Researcher: The target is a DUF4919 domain-containing protein from Gammaproteobacteria: MAITMFMQVCRAARTLWVVLMLQIVGCSQGSTYPLDPLQQQRLAQANLQYKSLIADIEQGPDPARLATLRKHYISTSFYQPHTMTERVLSTAMFDAIKQQQWQDCLLQSDKILKTNYISLNGHYGAMLCHLESQQQTQGEYHQEVLDSLMAAIWQSGDGKSTASAFQATSTTELYTFIQMHGFDIQAQALLWQDDTPYDVMTIVNPRDGTEFVWYFDISAQMLRSKSTAGL

The starting minibinder is: MKEEAEEALRRAERALAEAGPGNTSEQANSLRRQVAKAKRALERYERGEIPGAPPDDENSPRAIYIFPAIIFRLSLALRLFLRQ

Folding the sequences together gives this model.
């Protein structure tokens, strides 16, 4: 009698412990992808803020709104400056433009803009290929966003020194920024000064052969590569 | 680059003048908007009022950016207008 009741109590206790252990394991593995809960909340909030800023921009793009979006973008899960994804999509987009395949261009530019609404390439392709498709309103919208992004980068600095460096979010962004001026990139060098990384860009205006240097602060992309536990 | 931007503006203005004010196509209206933007940008440049540029550096790359932008926007709008 007493042994049988004790064995049933032990079985119930083991079942309770197994259920408790499963809840602990499920919570730690089913609810967190290498991030703690506070970091997950910060990331979700950053993603919501980013999407809210895009909605405001869609009502009226301007340099201040795009500068704010650029500042917030680097805190989102969409910010992945070291992947080749945007470069691959941009190549496909420009190939479509060369072949006058305006619908394929729009497909590629939309893919870029779904994960990077600060992309100069994405808005350039959307602008051009909407205009070529006689979609005037959409084309002019993306032209205004592109102009606002260019102005936002110019508001971040003048590129003449490390102290007045342009603020860059990716290598693709700084390359496209230079190329949108009709300039050629002759050389690129990494400079560390006071624990801040810069891309030192030697640039040529092909129209008159003048050569000059622009400084880009690349801290945002460098910090992303050093933060493996935080992201 | 300034001379090229001014020539692009003259070509766009000539095309609009030949089409006349009665041409209300979407492409004509787009070209008119781009002409107005280019005129305003050139006027601001001539006054030294280039947004975000240092006030005492005429060789600023930002000042240079205005002319390529004018050339691109006018040439695209004109090409689309002439194709219609």
């Amino acid at each position: 009698m007493a042994i049988t009741m004790f064995m049933q109590v032990c079985r119930a206790a083991r079942t309770l412990w197994v259920v408790l252990m499963l809840q602990i394991v499920g919570c730690s593995q089913g609810s967190t992808y290498p991030l703690d809960p506070l970091q997950q909340q910060r990331l979700a909030q950053a993603n919501l803020q980013y999407k809210s800023l895009i909605a405001d921009i869609e009502q009226g793009p301007d340099p201040a709104r795009l500068a704010t979006l650029r500042k917030h973008y680097i805190s989102t899960s969409f910010y992945q400056p070291h992947t080749m994804t945007e470069r691959v999509l941009s190549t496909a987009m420009f190939d479509a433009i060369k072949q006058q395949q305006w619908q394929d261009c729009l497909l590629q530019s939309d893919k870029i803009l779904k994960t990077n609404y600060i992309s100069l390439n994405g808005h350039y392709g959307a602008m051009l290929c909407h205009l070529e498709s006689q979609q005037q309103t959409q084309g002019e919208y993306h032209q205004e966003v592109l102009d606002s992004l260019m102005a936002a980068i110019w508001q971040s600095g003048d590129g003449k020194s490390t102290a007045s460096a342009f603020q860059a979010t990716s290598t693709t962004e700084l390359y496209t920024f230079i190329q949108m001026h009709g300039f050629d990139i002759q050389a690129q060098a990494l400079l560390w000064q006071d624990d801040t990384p810069y891309d030192v860009m030697t640039i040529v205006n092909p129209r008159d052969g003048t050569e000059f240097v622009w400084y880009f602060d690349i801290s945002a992309q460098m910090l992303r590569s050093k933060s493996t536990a935080g992201l | 680059m300034k001379e090229e931007a001014e020539e692009a503006l003259r070509r766009a203005e000539r095309a609009l003048a030949e089409a006349g004010p009665g041409n209300t196509s979407e492409q004509a209206n787009s070209l008119r908007r781009q002409v107005a933007k280019a005129k305003r940008a050139l006027e601001r440049y001539e006054r030294g009022e280039i947004p975000g540029a240092p006030p005492d550096d005429e060789n600023s790359p930002r000042a240079i950016y205005i002319f390529p932008a004018i050339i691109f926007r006018l040439s695209l709008a004109l090409r689309l207008f002439l194709r219609q």

Modeller: Everything said here about structures and binding is computed, not measured.

Researcher: The first trial makes p.Arg62Gln and p.Arg73Gly in the binder's third helix, where neither arginine has a reliably modelled partner. Might this variant be expected to bind more poorly?

Modeller: Yes, poorer binding is expected, though neither design docks convincingly, so contacts cannot say why. The start stays.

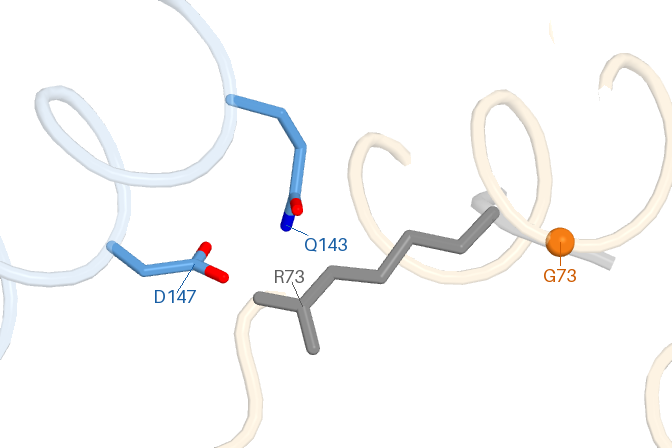
Binder p.Arg73Gly near target Gln143 and Asp147, with old side chains gray, new ones orange and target residues blue. Throughout, dashed lines are the polar contacts of just the one model drawn; a bond that most other predictions lack is treated as absent in the text.

Researcher: Say whether p.Glu26Tyr and p.Lys37Arg in helix 2, with p.Leu80Asn in helix 3, hurt or help. None has known contacts.

Modeller: They are predicted to hurt, again with no trustworthy pose to interpret. We keep the start.

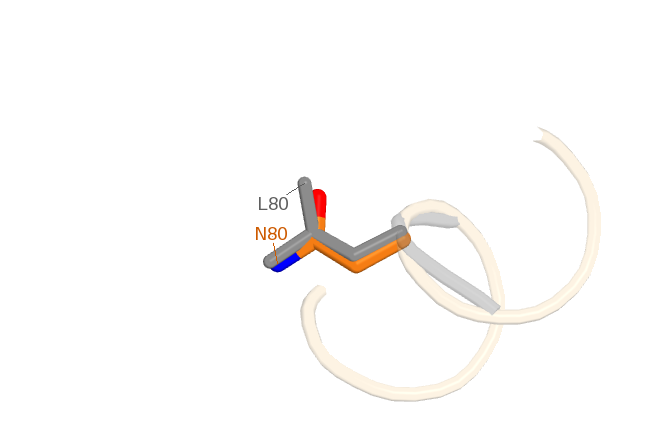
Binder p.Leu80Asn, with the old binder overlaid on the new pose and no target residue near enough to draw.

Researcher: True or false: p.Arg73Gln with p.Arg79His, also at helix 3 positions without established partners, alters binding very little.

Modeller: False; predicted binding deteriorates. The placement remains uncertain, and the start stands.

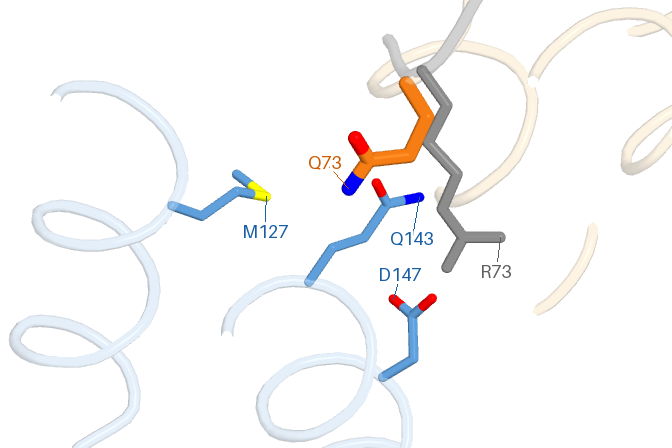
Binder p.Arg73Gln near target Met127, Gln143 and Asp147.

Researcher: Might p.Asn29Gln in helix 2 with p.Arg73Tyr, from that same unsettled start, weaken binding?

Modeller: No; it should bind far better, and becomes the best design so far. Tyr73 rests against target Met127, Gln143 and Asp147 and hydrogen-bonds to Asp147, while Gln29 has no lasting contact. Tyrosine probably matters more, offering both a ring for packing and a hydroxyl, but the changes are not separated.

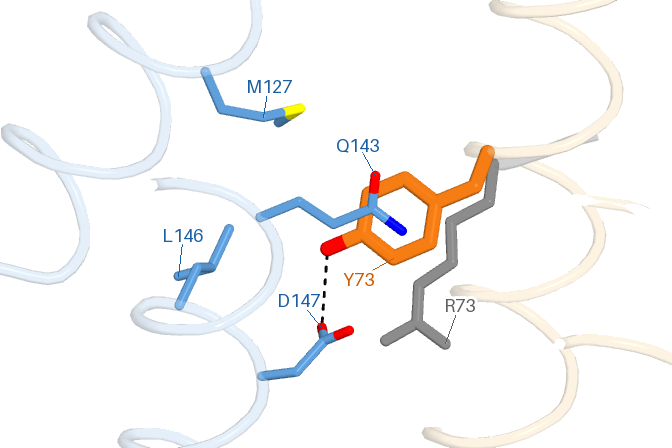
Binder p.Arg73Tyr with target Met127, Gln143, Leu146 and Asp147.

Researcher: Binder Glu4, in helix 1, now forms a salt bridge with target Arg207, and Arg62 lies against target Trp154. Do p.Glu4Met and p.Arg62Lys hurt or help?

Modeller: They hurt predicted binding badly, leaving no reliable pose, and are dropped. Methionine cannot form the salt bridge, and lysine lacks arginine's flat end for stacking on tryptophan; either could matter.

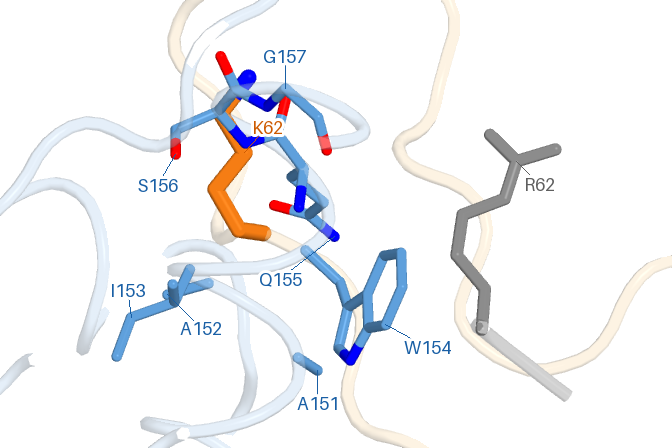
Binder p.Arg62Lys overlaid on the earlier pose, near target Ala151, Trp154 and Gln155.

Researcher: Among the binder's loop residues, Pro21 has no steady partner and Pro54 meets target Trp154. True or false: p.Pro21Glu with p.Pro54Ser makes little difference.

Modeller: True, as predicted, and neither is kept. Neither new residue holds a contact. The pose shifts: binder Pro61 trades target Phe212 for Trp154, perhaps compensating, and binder Tyr65 leaves target Met180.

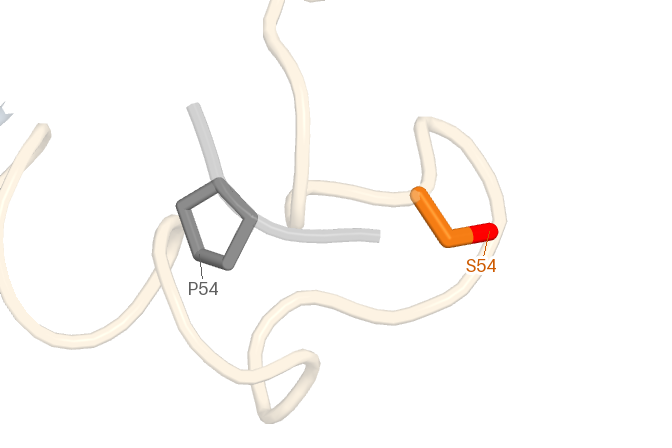
Binder p.Pro54Ser, with the old binder overlaid on the new pose and no target residue within drawing range.

Researcher: In helix 3, Tyr65 contacts target Met150, Met180 and His181, and Tyr73 has its packing and hydrogen bond at target Asp147. Might p.Tyr65His with p.Tyr73Phe bind more poorly?

Modeller: Yes, far poorer binding is expected, with no dependable pose, so both tyrosines stay. Histidine may cover the methionines less well, and phenylalanine lacks the hydroxyl for Asp147.

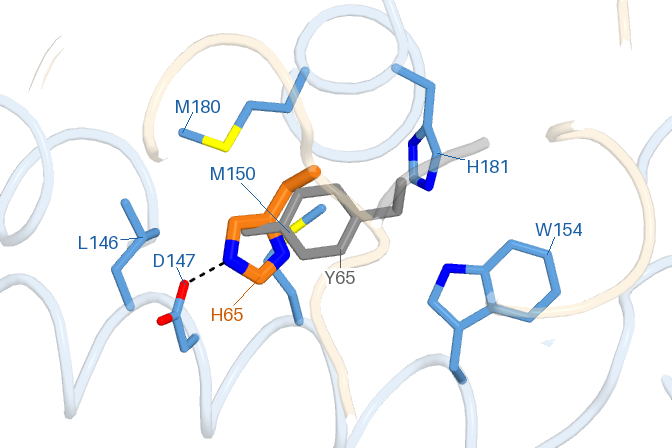
Binder p.Tyr65His with target Met150, Met180 and His181.

Researcher: Do p.Ala17Lys, p.Gln27Glu and p.Pro68Gln hurt or help? Ala17 in helix 1 has no steady partner, Gln27 in helix 2 grazes target Gln134 and Gln136, and Pro68 in helix 3 grazes target Met180 and His181.

Modeller: They help greatly in the predictions, giving the new best design so far. Lys17 and Glu27 add no contacts, and Gln68 only extends its light touch to target Met5 and Gly182. Binder Ser30 gains packing on target Gln136, and Pro61 on target Trp154. Removing a proline may steady helix 3, but no change is isolated.

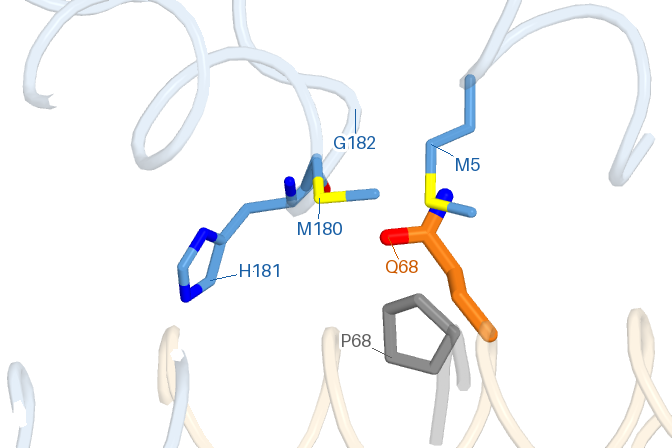
Binder p.Pro68Gln with target Met5, Met180, His181 and Gly182.

Researcher: Binder Glu4 now only brushes target Arg207, Arg33 in helix 2 pairs with target Glu140, and Phe72 in helix 3 sits on target Phe6 and Met127. True or false: p.Glu4Asn, p.Arg33Gln and p.Phe72Arg together matter little.

Modeller: False; modelled binding deteriorates, so they are discarded. Asn4 still brushes Arg207, and Arg72 moves to target Met180, hydrogen-bonding to its backbone. Neutral Gln33 hardly reaches Glu140, and that lost salt bridge is a plausible cost.

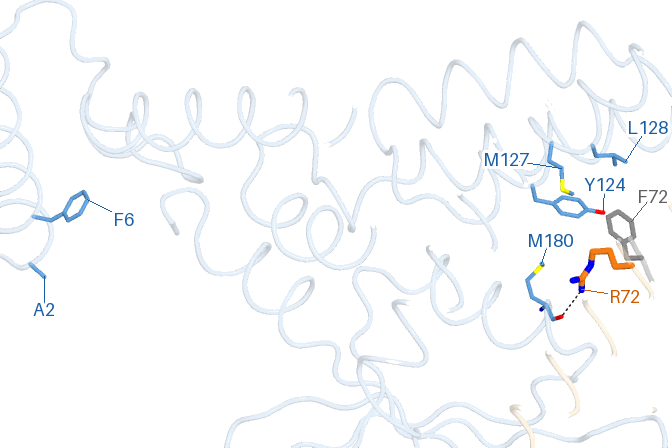
Binder p.Phe72Arg with target Phe6, Met127 and Met180.

Researcher: Might p.Glu4Ala, p.Glu27Asp and p.Gln68Met weaken binding? The old residues lightly touch target Arg207, Gln134 and Gln136, and the Met180 area, respectively.

Modeller: Yes, poorer binding is expected, and none is kept. Ala4 loses contact and Met68 brushes only target His181 and Gly182. Asp27 hydrogen-bonds to target Gln136, but binder Ser30 stops packing there, possibly a poor exchange.

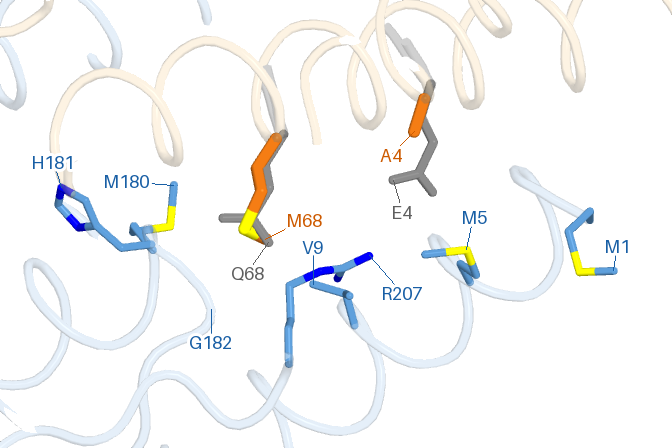
Binder p.Gln68Met and p.Glu4Ala with target Met5, His181, Gly182 and Arg207.

Researcher: Do p.Tyr65Arg, p.Phe72Gly and p.Arg83Ala hurt or help? In helix 3, Tyr65 covers target Met150, Met180 and His181, Phe72 covers target Phe6 and Met127, and Arg83 pairs with target Glu132.

Modeller: They hurt severely in the model, with no credible pose, and are rejected. Two rings and a salt bridge go at once, and glycine may loosen the helix.

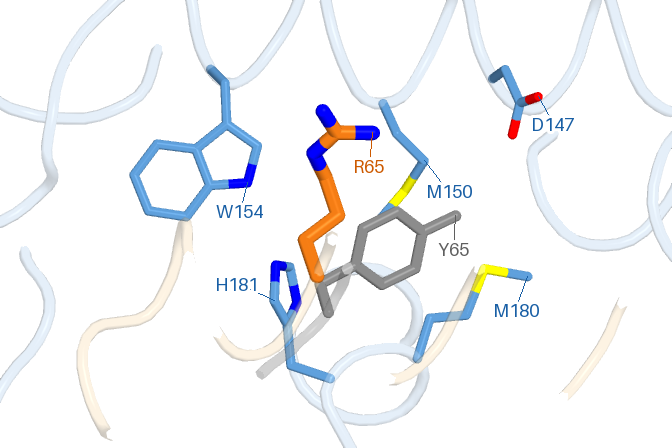
Binder p.Tyr65Arg with target Met150, Met180 and His181.

Researcher: True or false: p.Glu26Lys with p.Phe72Asn has little effect. Glu26 skims target Gln136, and Phe72 has its Phe6 and Met127 contacts.

Modeller: True; predicted binding is similar, and the best design so far stands. Asn72 holds no contact, while Lys26 lies against Gln136 and hydrogen-bonds to the backbone of target Gln134. Either Phe72 is dispensable or Lys26 offsets its loss.

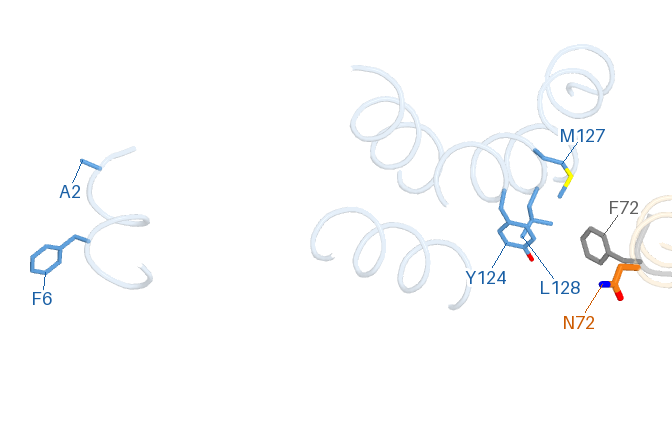
Binder p.Phe72Asn with target Phe6, Tyr124 and Met127.

Researcher: Ser30 in helix 2 touches target Gln136 and hydrogen-bonds to Glu140. Pro61 in helix 3 nestles among target Trp154, Phe183, Phe212 and Trp214. Might p.Ser30Arg with p.Pro61Ile bind more poorly?

Modeller: Yes, poorer binding is expected, so both are dropped. Ile61 keeps the same partners, and Arg30 forms a salt bridge with Glu140 and reaches target Leu131 and Gln143. However, binder Leu76 loses Leu131, so the bulkier arginine may disturb hydrophobic packing.

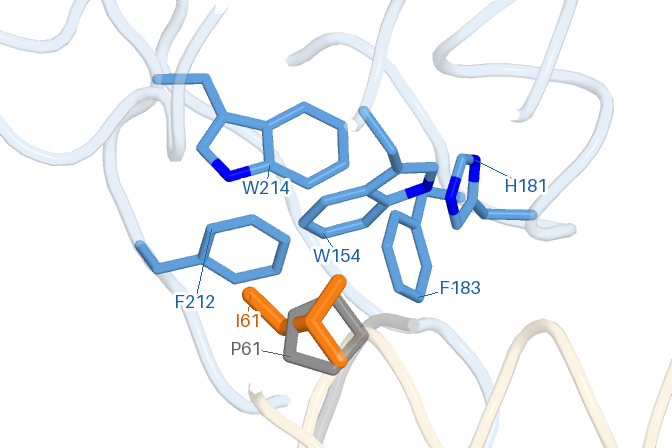
Binder p.Pro61Ile with target Trp154, Phe183, Phe212 and Trp214.

Researcher: Do p.Glu4Leu and p.Arg79Tyr hurt or help? Glu4 brushes target Arg207, and Arg79 in helix 3 pairs with target Glu132.

Modeller: They hurt predicted binding greatly and are discarded. Leu4 loses contact, Tyr79 scarcely meets Glu132, and binder Lys37 loses its salt bridge to target Glu144. Weaker charge pairing with the acidic surface seems the likeliest cause.

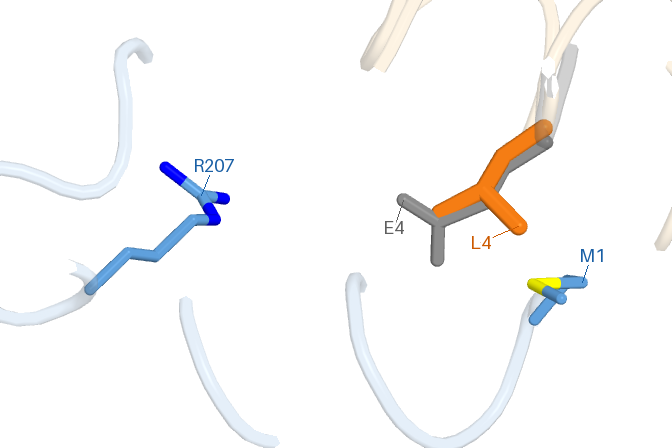
Binder p.Glu4Leu with target Met1 and Arg207.

Researcher: True or false: p.Pro61Tyr, in the target's aromatic cluster, with p.Tyr65Phe, on target Met150, Met180 and His181, alters binding very little.

Modeller: False; computed binding deteriorates, and neither is kept. Both retain their partners, so contacts do not explain it. Compact proline may fit better than tyrosine or isoleucine, or Tyr65's hydroxyl may matter.

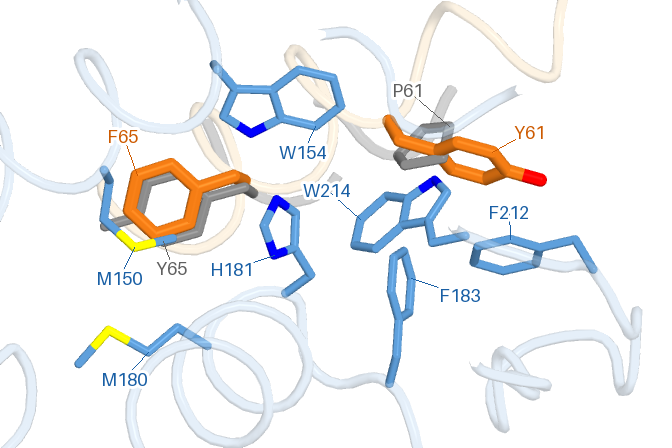
Binder p.Pro61Tyr and p.Tyr65Phe with target Met150, Trp154, Met180, Phe183 and Trp214.

Researcher: Might p.Arg62Thr with p.Arg83Lys weaken binding? Arg62 lies on target Trp154, and Arg83 pairs with target Glu132.

Modeller: Yes, poorer binding is expected, so the arginines stay. Thr62 still meets Trp154, which exchanges binder Pro61 for Tyr65. Lys83 loses Glu132 despite keeping the charge, suggesting that arginine's reach matters.

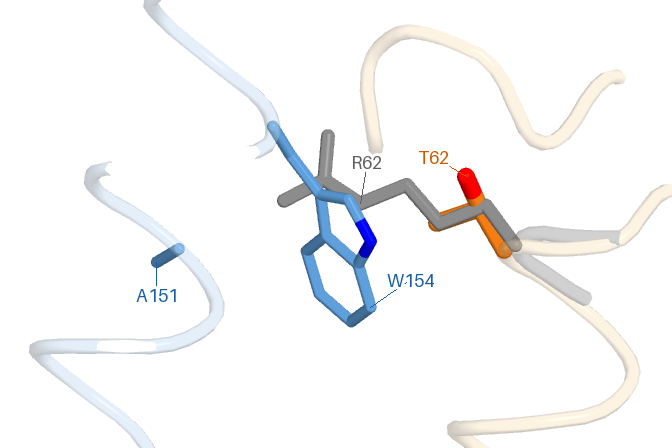
Binder p.Arg62Thr with target Ala151 and Trp154.

Researcher: Do p.Met1Val and p.Glu4Tyr hurt or help? Met1, at the binder's tip, rests on target Arg207, which Glu4 brushes.

Modeller: Neither, by prediction, and they are not kept. Both contacts persist, and binder Tyr65 gains a hydrogen bond to target Asp147. Position 4 apparently needs no negative charge in this design.

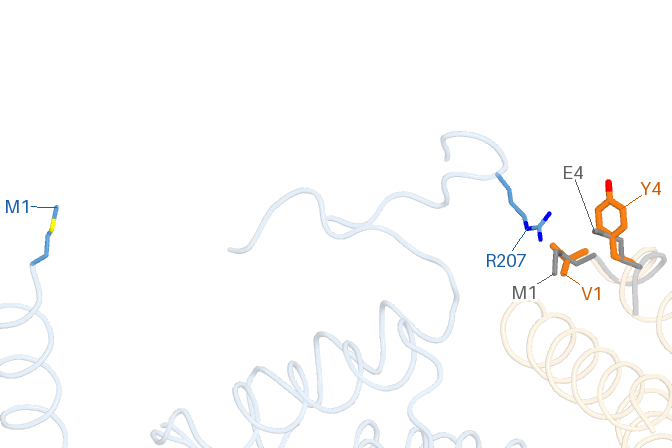
Binder p.Met1Val and p.Glu4Tyr with target Met1 and Arg207.

Researcher: Which design is best overall?

Modeller: The one carrying p.Ala17Lys, p.Gln27Glu, p.Asn29Gln, p.Pro68Gln and p.Arg73Tyr, confidently docked and predicted to bind far better than the start: MKEEAEEALRRAERALKEAGPGNTSEEAQSLRRQVAKAKRALERYERGEIPGAPPDDENSPRAIYIFQAIIFYLSLALRLFLRQ

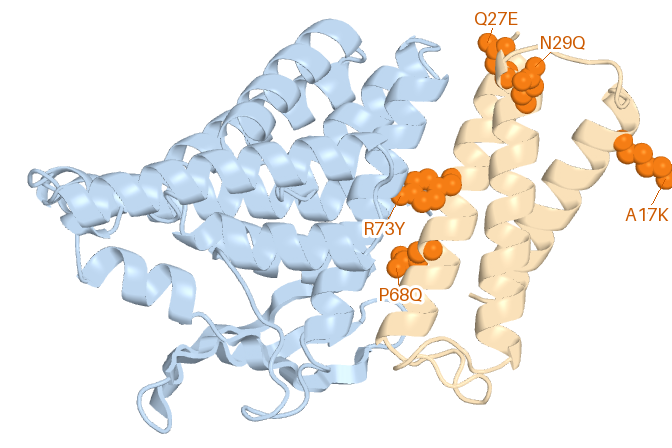
The final complex, with target pale blue, binder pale orange and changed side chains as orange spheres.

Researcher: What does this target want from a binder?

Modeller: The predictions favor a packed helix 3: Pro61 in the target's aromatic cluster, Arg62 on target Trp154, Ile64 on target Phe183, Tyr65 over the target's methionines, Tyr73 bonded to target Asp147, and Leu76 and Leu80 on target Leu131. Positive side chains flank it: Arg33 for target Glu140, Lys37 for target Glu144 and Asp147, and Arg79 and Arg83 for target Glu132. In helix 2, small Ser30 and Gln34 supply hydrogen bonds.

They disfavor replacing either tyrosine, giving up those salt bridges, enlarging positions 30 and 61, and probably proline at 68. Binder positions 1, 4 and 72 tolerate some substitutions. Since every trial combines changes, each single-position preference remains an inference.